# Reading an antibody interface with a deazaflavin-dependent oxidoreductase

The starting design is an antibody Fv that sits across strands and loops of its target, a nitroreductase family deazaflavin-dependent oxidoreductase from Anaerolineae. Every structure and binding outcome here is computed, not measured.

Target: MEDRSEIPFLYLTTTGWKSGQPHQIEIWFTALEDCFYIIAERGEKTHWVQNVRRQPAITFRVGEQMFKGTARMVEAEQEPQLHRQIQALSEAKYGWGDGLVVELKPKQKV

Starting design: VH: QVQLVQSGAEVKKPGSSVKVSCKASGGTYRGPTISWVRQAPGQGLEWMGGIIMSSGTANYAQKFQGRVTITADESTSTAYMELSSLRSEDTAVYYCARKNAEYDPDDDDDDSELVIWGQGTTVTVSS VL: QSALTQPASVSASPGQSITISCTGTSSDVRILEYLSWYQQHPGKAPKLLIFDASIRPSGVSHRFSGSKSGNTASLTISGLQAEDEADYYCSSYLSVNRAVFGTGTKVTVL

Computed backbone of the complex, before any changes:
Amino acid sequence: MEDRSEIPFLYLTTTGWKSGQPHQIEIWFTALEDCFYIIAERGEKTHWVQNVRRQPAITFRVGEQMFKGTARMVEAEQEPQLHRQIQALSEAKYGWGDGLVVELKPKQKV
Amino acid sequence: QVQLVQSGAEVKKPGSSVKVSCKASGGTYRGPTISWVRQAPGQGLEWMGGIIMSSGTANYAQKFQGRVTITADESTSTAYMELSSLRSEDTAVYYCARKNAEYDPDDDDDDSELVIWGQGTTVTVSS
Amino acid sequence: QSALTQPASVSASPGQSITISCTGTSSDVRILEYLSWYQQHPGKAPKLLIFDASIRPSGVSHRFSGSKSGNTASLTISGLQAEDEADYYCSSYLSVNRAVFGTGTKVTVL
């Protein structure tokens, strides 16, 4: 349930690989169809990317709505059209779209 | 580790303009935003405007619309704020603040802080 | 004047708890949606204490907590210490490159 204006930030909670503790981040995002997309500028080196690879079950918030869902990487070689489309959406919204694309697929509203 | 270094203090006459620079050094995040925030002596923080570094898209507080111009040079990681038609009430400390496109509290090897501030630039407007 | 109003001052003795309010004065329903709190000591740049109304960035003492209800956000400082004597500002993002500051609160430790 999105408001009339663009929502600037998404808040992602991952499970820390070693600690098991919740790991909360704020990040730029885009939406396409039923999914949300975030981009890691530093790619595989960021801690939240590493957490997602080990535990893809995540919780995230967009506006006032919380979701439980799963994260997956969107590889340019495997899904070139989707990857290009997400980068273009991020370029339009923020003027930037270069990095590792991660899809957040909601499974249920919380 | 990212630091924001602002240009030095300035003394200006009424009716003139001032241009303050804010250069980020260290760090590797692209696509951050830079805000300009001022604080007159004994007063609160006042947001003036902000810019997306990668696109150059700026927004301004209505109070400053028409007198402030914020620009960016992404290639040098520098933002600029120019305030024209200066008057005595523009005497203040001018801060830049950078907000990253993402924040990860466990990322300790780079500019992981969500918001960092420059040291401030004192602008004094006096006749 | 400002879209976010705070009390001008609050004081208490060491060890006590204080709460600083931040109340939206705009019809924009999003005014408190992306709310942050800053601490500023004299002659220093502000320091981020809380983002998204209640999340502490790393390195910020657990004595600081934030919450939001209705049109009011609150910053609570528990176990007040001398170094907590400073000015405190709420701030909200209206878009990725637009923000507003609250009127500011001076905290005095008696």

Numbering runs sequentially along each chain. In CDR-H3, heavy-chain A101 and Y103 pair their backbones with target W28 and E26, while nearby aspartates form salt bridges with target R42. The light chain covers target P8, F9 and Y11.

## 1. Light-chain E33→N

In CDR-L1, E33 lies near the similarly negative target E64. What does a neutral amide do here?

Result: Predicted affinity increases, and the mutation is kept. N33 only grazes target R61, G63 and E64, so relief of repulsion is the likely reason.

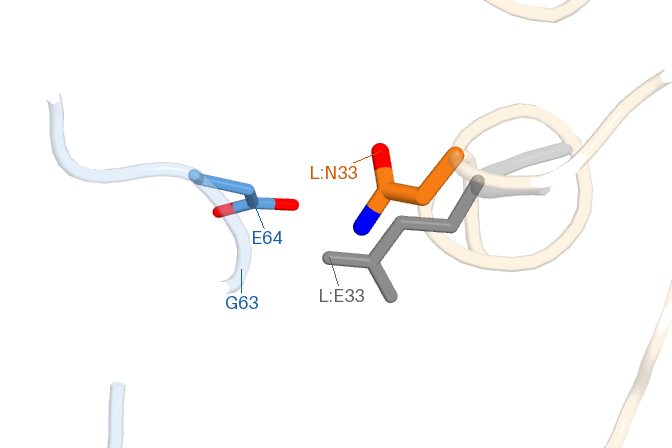
Light-chain E33→N near target G63 and E64, with the old side chain gray, the new one orange and target residues blue. The close-ups each come from a single predicted structure, whose polar contacts are dashed; the discussion ignores those that don't recur across predictions.

## 2. Heavy-chain G31→R

G31 in CDR-H1 just brushes target W28 and W96. How does a long, positive side chain fare?

Result: Predicted affinity increases, making this the best design so far. R31 lies against both tryptophans and forms a salt bridge with target E41. Arginine probably suits the site because its flat, charged tip complements aromatic rings and acids alike.

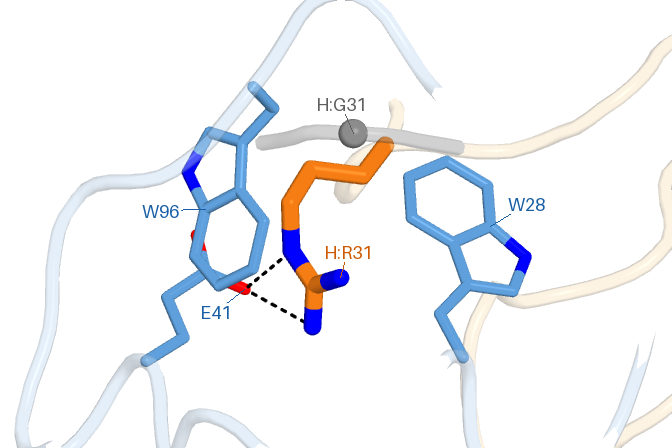
Heavy-chain G31→R with target W28, E41 and W96.

## 3. Heavy-chain R30→Y and light-chain D52→E

R30 in CDR-H1 sits near another positive charge, target R42. D52 in CDR-L2 touches target Y11 and pairs with target R61. What follows from an aromatic ring and a longer acid?

Result: Predicted affinity decreases sharply, and both mutations are dropped. Y30 hydrogen-bonds to target R42 and E52 keeps the same partners, while light-chain F51 loses target E26. These contacts do not explain so large a loss.

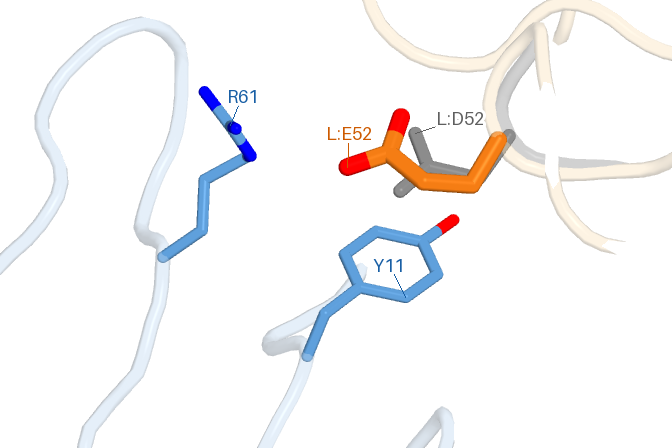
Light-chain D52→E with target Y11 and R61.

## 4. Heavy-chain S54→Q

S54 in CDR-H2 hydrogen-bonds to the backbone of target Y94. Does a longer polar side chain make a difference?

Result: Predicted affinity is about the same, so serine stays. Q54 trades that bond for contact with target G95, apparently an even exchange.

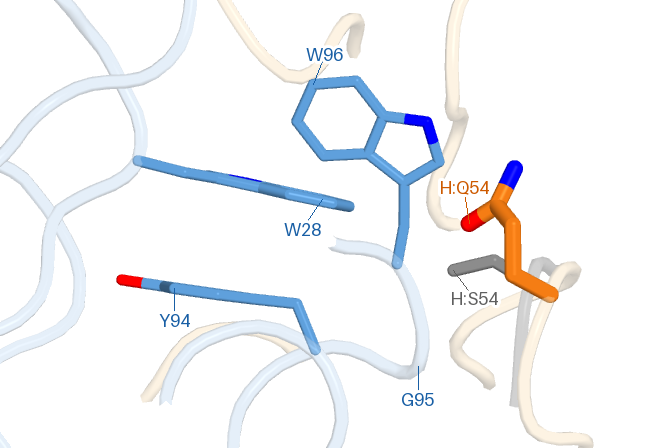
Heavy-chain S54→Q with target W28, Y94, G95 and W96.

## 5. Heavy-chain S55→Y, light-chain Y34→F and V96→Y

S55 in CDR-H2 skims target Y94 and G95. Y34 in CDR-L1 covers target P8, F9 and Y11, and V96 in CDR-L3 meets target P8 and Y94. What happens with two more rings and the Y34 hydroxyl removed?

Result: There is a large decrease in predicted affinity, and the variant is discarded. It cannot be placed reliably on the target, so its contacts are unknown. Crowding at light-chain 96 is plausible, but any of the three could be responsible.

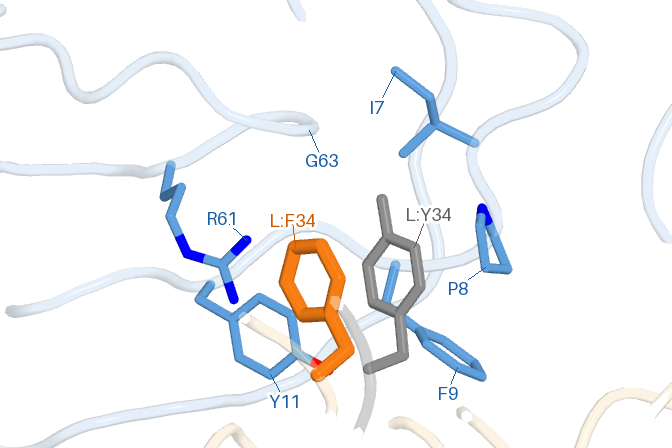
Light-chain Y34→F, overlaid on the earlier design's pose, with target P8, F9 and Y11.

## 6. Heavy-chain P32→Y and D106→Y

P32 in CDR-H1 has no consistent target contact. D106 in CDR-H3 hydrogen-bonds to target H23 and touches target H47. How do tyrosines compare?

Result: Predicted affinity increases, and both carry forward. Y106 rests against target H23 and bonds to target H47 through its own backbone. Y32 hardly reaches target W28, but its neighbors, heavy-chain Y29 and R30, gain contacts with target E41. Either ring packing or a resettled CDR-H1 could account for the gain.

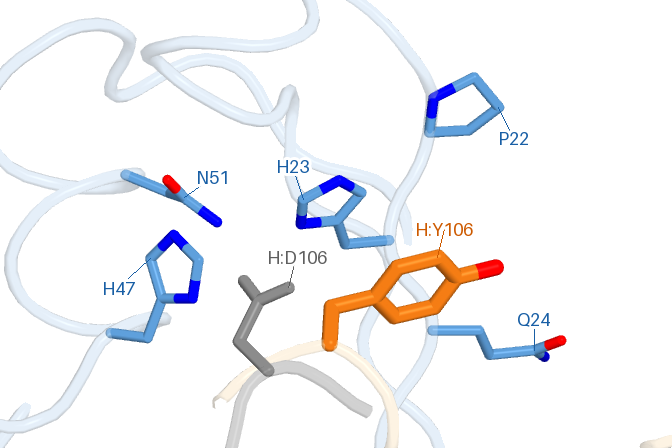
Heavy-chain D106→Y with target H23, H47 and N51.

## 7. Heavy-chain I52→N and Y106→D, light-chain N33→Y

I52 in CDR-H2 contacts target Y94, Y106 contacts target H23, and N33 lightly touches target R61 and E64. What if the first two become more polar and the third aromatic?

Result: Predicted affinity decreases, so none is kept. N52 bonds to the backbone of target Y94, D106 bonds to target H23 and N51, and Y33 leans on target E64. The new hydrogen bonds may not repay the lost nonpolar packing, though the effects cannot be separated.

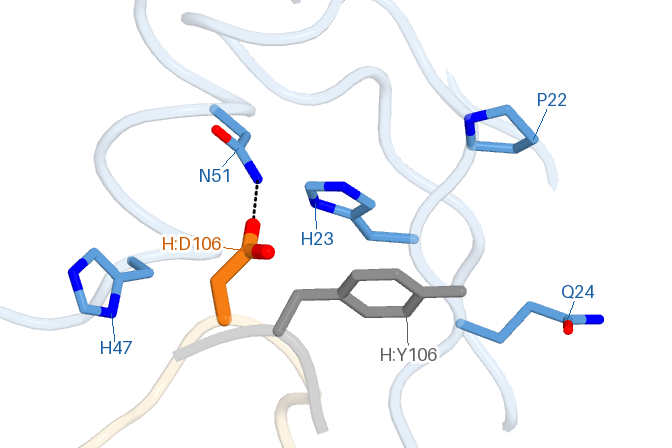
Heavy-chain Y106→D with target H23, H47 and N51.

## 8. Heavy-chain S54→T, light-chain D52→R and I55→T

S54 bonds to the backbone of target Y94 and touches target G95. In CDR-L2, D52 meets target Y11 and pairs with target R61, while I55 contacts target Q24. What comes of a charge reversal alongside two threonines?

Result: Predicted affinity increases, and all three are adopted. T54 keeps serine's contacts and adds target W96, probably through its extra methyl. R52 stays on target Y11 and bonds to target Q24, despite nearing the positive R61. T55 has no lasting contact. The gains seem to outweigh the lost salt bridge, but no single mutation can take the credit.

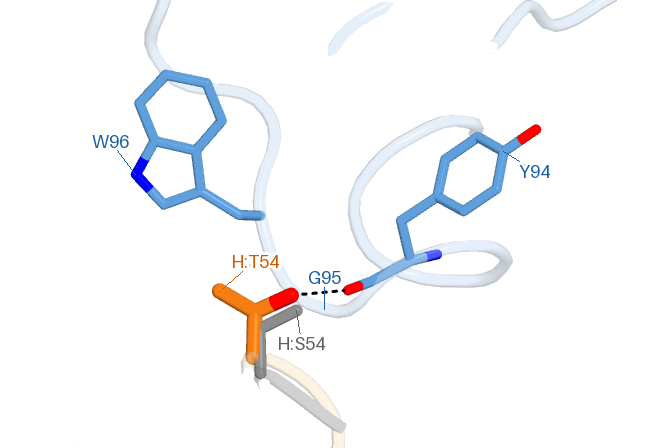
Heavy-chain S54→T with target Y94, G95 and W96.

## 9. Heavy-chain S55→W, Y103→H and D104→M

S55 grazes target Y94 and G95. In CDR-H3, Y103 pairs backbones with target E26, and D104 touches target I25. How does the interface respond to these three replacements?

Result: Predicted affinity decreases greatly, and the variant is set aside. W55 lies against target Y94 and G95, H103 keeps the backbone bond, and M104 reaches target I25, T46 and W48. Meanwhile, heavy-chain D107 loses its salt bridge with target R42. The added bulk may displace useful contacts nearby.

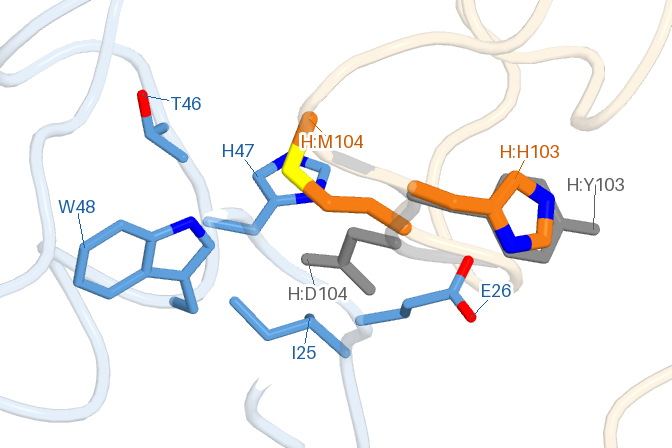
Heavy-chain D104→M and Y103→H with target I25, E26, T46 and W48.

## 10. Heavy-chain R31→E and T33→W, light-chain V96→F

R31 engages target W28, E41, W96 and the I39 backbone. T33, also in CDR-H1, touches target W28, and V96 meets target P8, W28 and Y94. What do an acid and two aromatic side chains do here?

Result: A steep decrease in predicted affinity rules the variant out, and no dependable binding arrangement emerges. E31 would probably repel target E41, and the rings may crowd target W28, but neither effect is isolated.

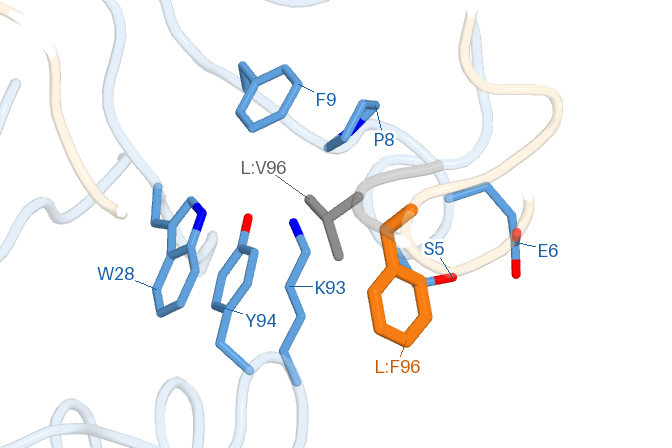
Light-chain V96→F with target P8, F9, W28 and Y94.

## 11. Light-chain R52→N

R52 touches target Y11 and bonds to target Q24, close to the positive target R61. Does its charge matter?

Result: Predicted affinity is essentially unchanged, and arginine remains. N52 keeps both contacts and adds a hydrogen bond to target R61. Light-chain bonds to target R4, E6 and E64 disappear, perhaps offsetting the relief of repulsion.

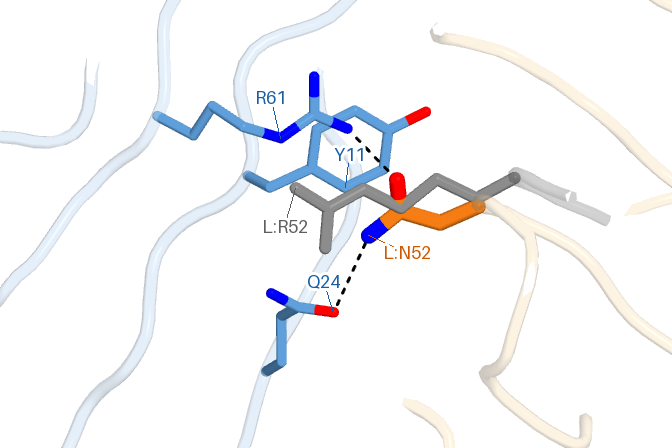
Light-chain R52→N with target Y11, Q24 and R61.

## 12. Heavy-chain E102→Y

E102 in CDR-H3 touches target I27 and hydrogen-bonds to target W48 and the E41 backbone, near that glutamate's negative charge. What does tyrosine do in its place?

Result: Predicted affinity decreases by a wide margin, so glutamate stays. Y102 contacts target I25, I27 and W48 but makes neither hydrogen bond, and CDR-H1 loses contacts with target W28, E41 and W96. Glutamate's bonds and fit are probably worth more than its repulsion costs.

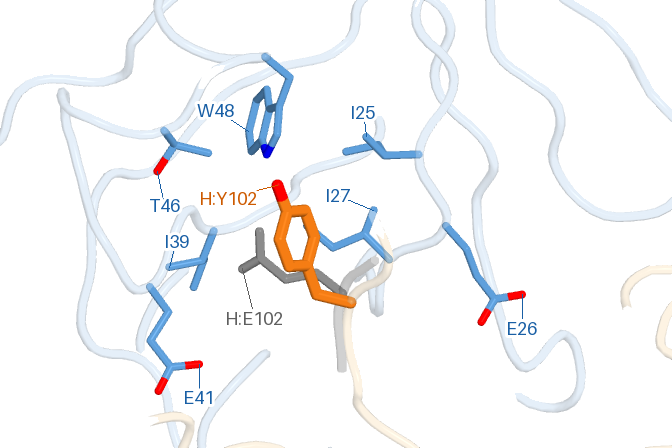
Heavy-chain E102→Y with target I25, I27, E41 and W48.

## 13. Light-chain L94→Y

L94 in CDR-L3 pairs backbones with target E6. Does an aromatic side chain change anything?

Result: Predicted affinity holds roughly steady, and leucine is retained. The tyrosine makes the same backbone bond, suggesting that the side chain contributes little.

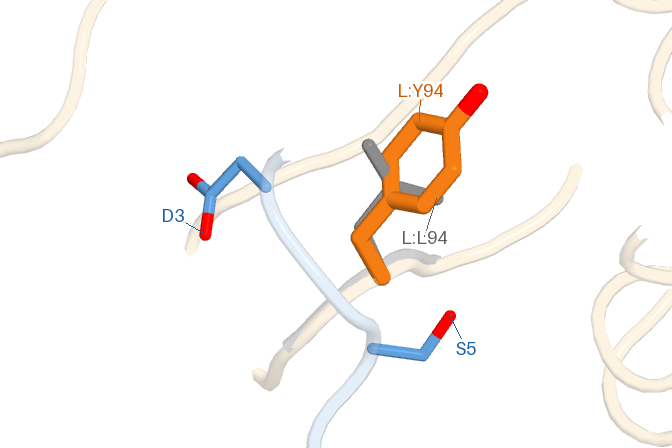
Light-chain L94→Y with target D3 and S5.

## 14. Light-chain L94→H

L94 still holds target E6 through its backbone. What about the polar ring of histidine?

Result: There is little change in predicted affinity, and leucine stays. H94 keeps the backbone bond and adds one to target S5, while light-chain R98 loses its bond to target R4. Again, the backbone appears to be what counts.

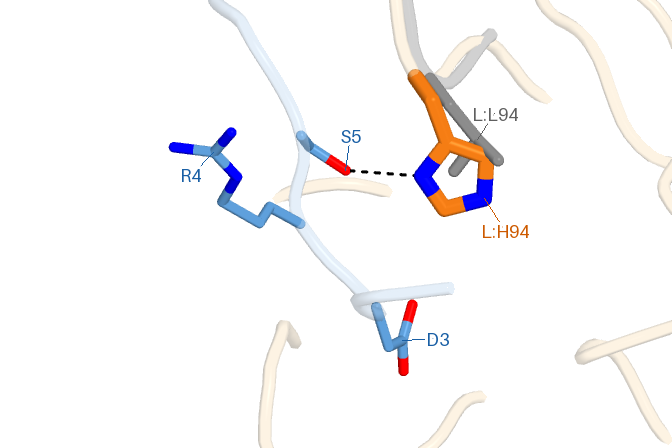
Light-chain L94→H with target D3, R4 and S5.

## The best design and what the target wants

Variant 8 is the best overall, with a confidently modelled interface and a large increase in predicted affinity over the start. It carries heavy-chain G31→R, P32→Y, S54→T and D106→Y, plus light-chain E33→N, D52→R and I55→T.

Final design: VH: QVQLVQSGAEVKKPGSSVKVSCKASGGTYRRYTISWVRQAPGQGLEWMGGIIMTSGTANYAQKFQGRVTITADESTSTAYMELSSLRSEDTAVYYCARKNAEYDPYDDDDDSELVIWGQGTTVTVSS VL: QSALTQPASVSASPGQSITISCTGTSSDVRILNYLSWYQQHPGKAPKLLIFRASTRPSGVSHRFSGSKSGNTASLTISGLQAEDEADYYCSSYLSVNRAVFGTGTKVTVL

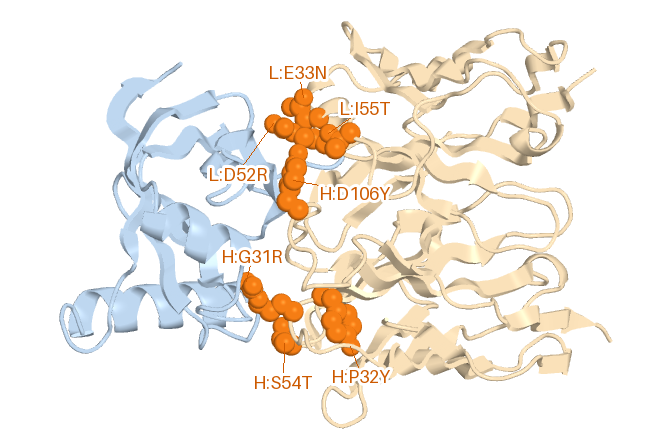
The whole final complex, with the target pale blue, the binder pale orange and side chains that differ from the start as orange spheres.

The predicted interface rests on heavy-chain A101 and Y103 pairing backbones with a target strand, and on light-chain Y34 and Y93 covering target F9. Heavy-chain K99 pairs with target E26, and CDR-H3 aspartates meet target R42.

Single mutations give the clearest lessons. The predictions favor arginine at heavy-chain 31, against target W28, E41 and W96. They also favor a hydrogen-bonding glutamate over tyrosine at heavy-chain 102, and a neutral amide over an acid at light-chain 33. Grouped mutations give weaker support to threonine at heavy-chain 54 and tyrosines at heavy-chain 32 and 106. Light-chain 52 accepts arginine or asparagine, and light-chain 94 accepts every side chain tried.

The predictions disfavor combinations that put aromatic bulk at light-chain 96 or heavy-chain 55, or that replace the arginine at heavy-chain 30 or 31. Overall, they favor matched charges and preserved hydrogen bonds over extra bulk that disturbs existing contacts.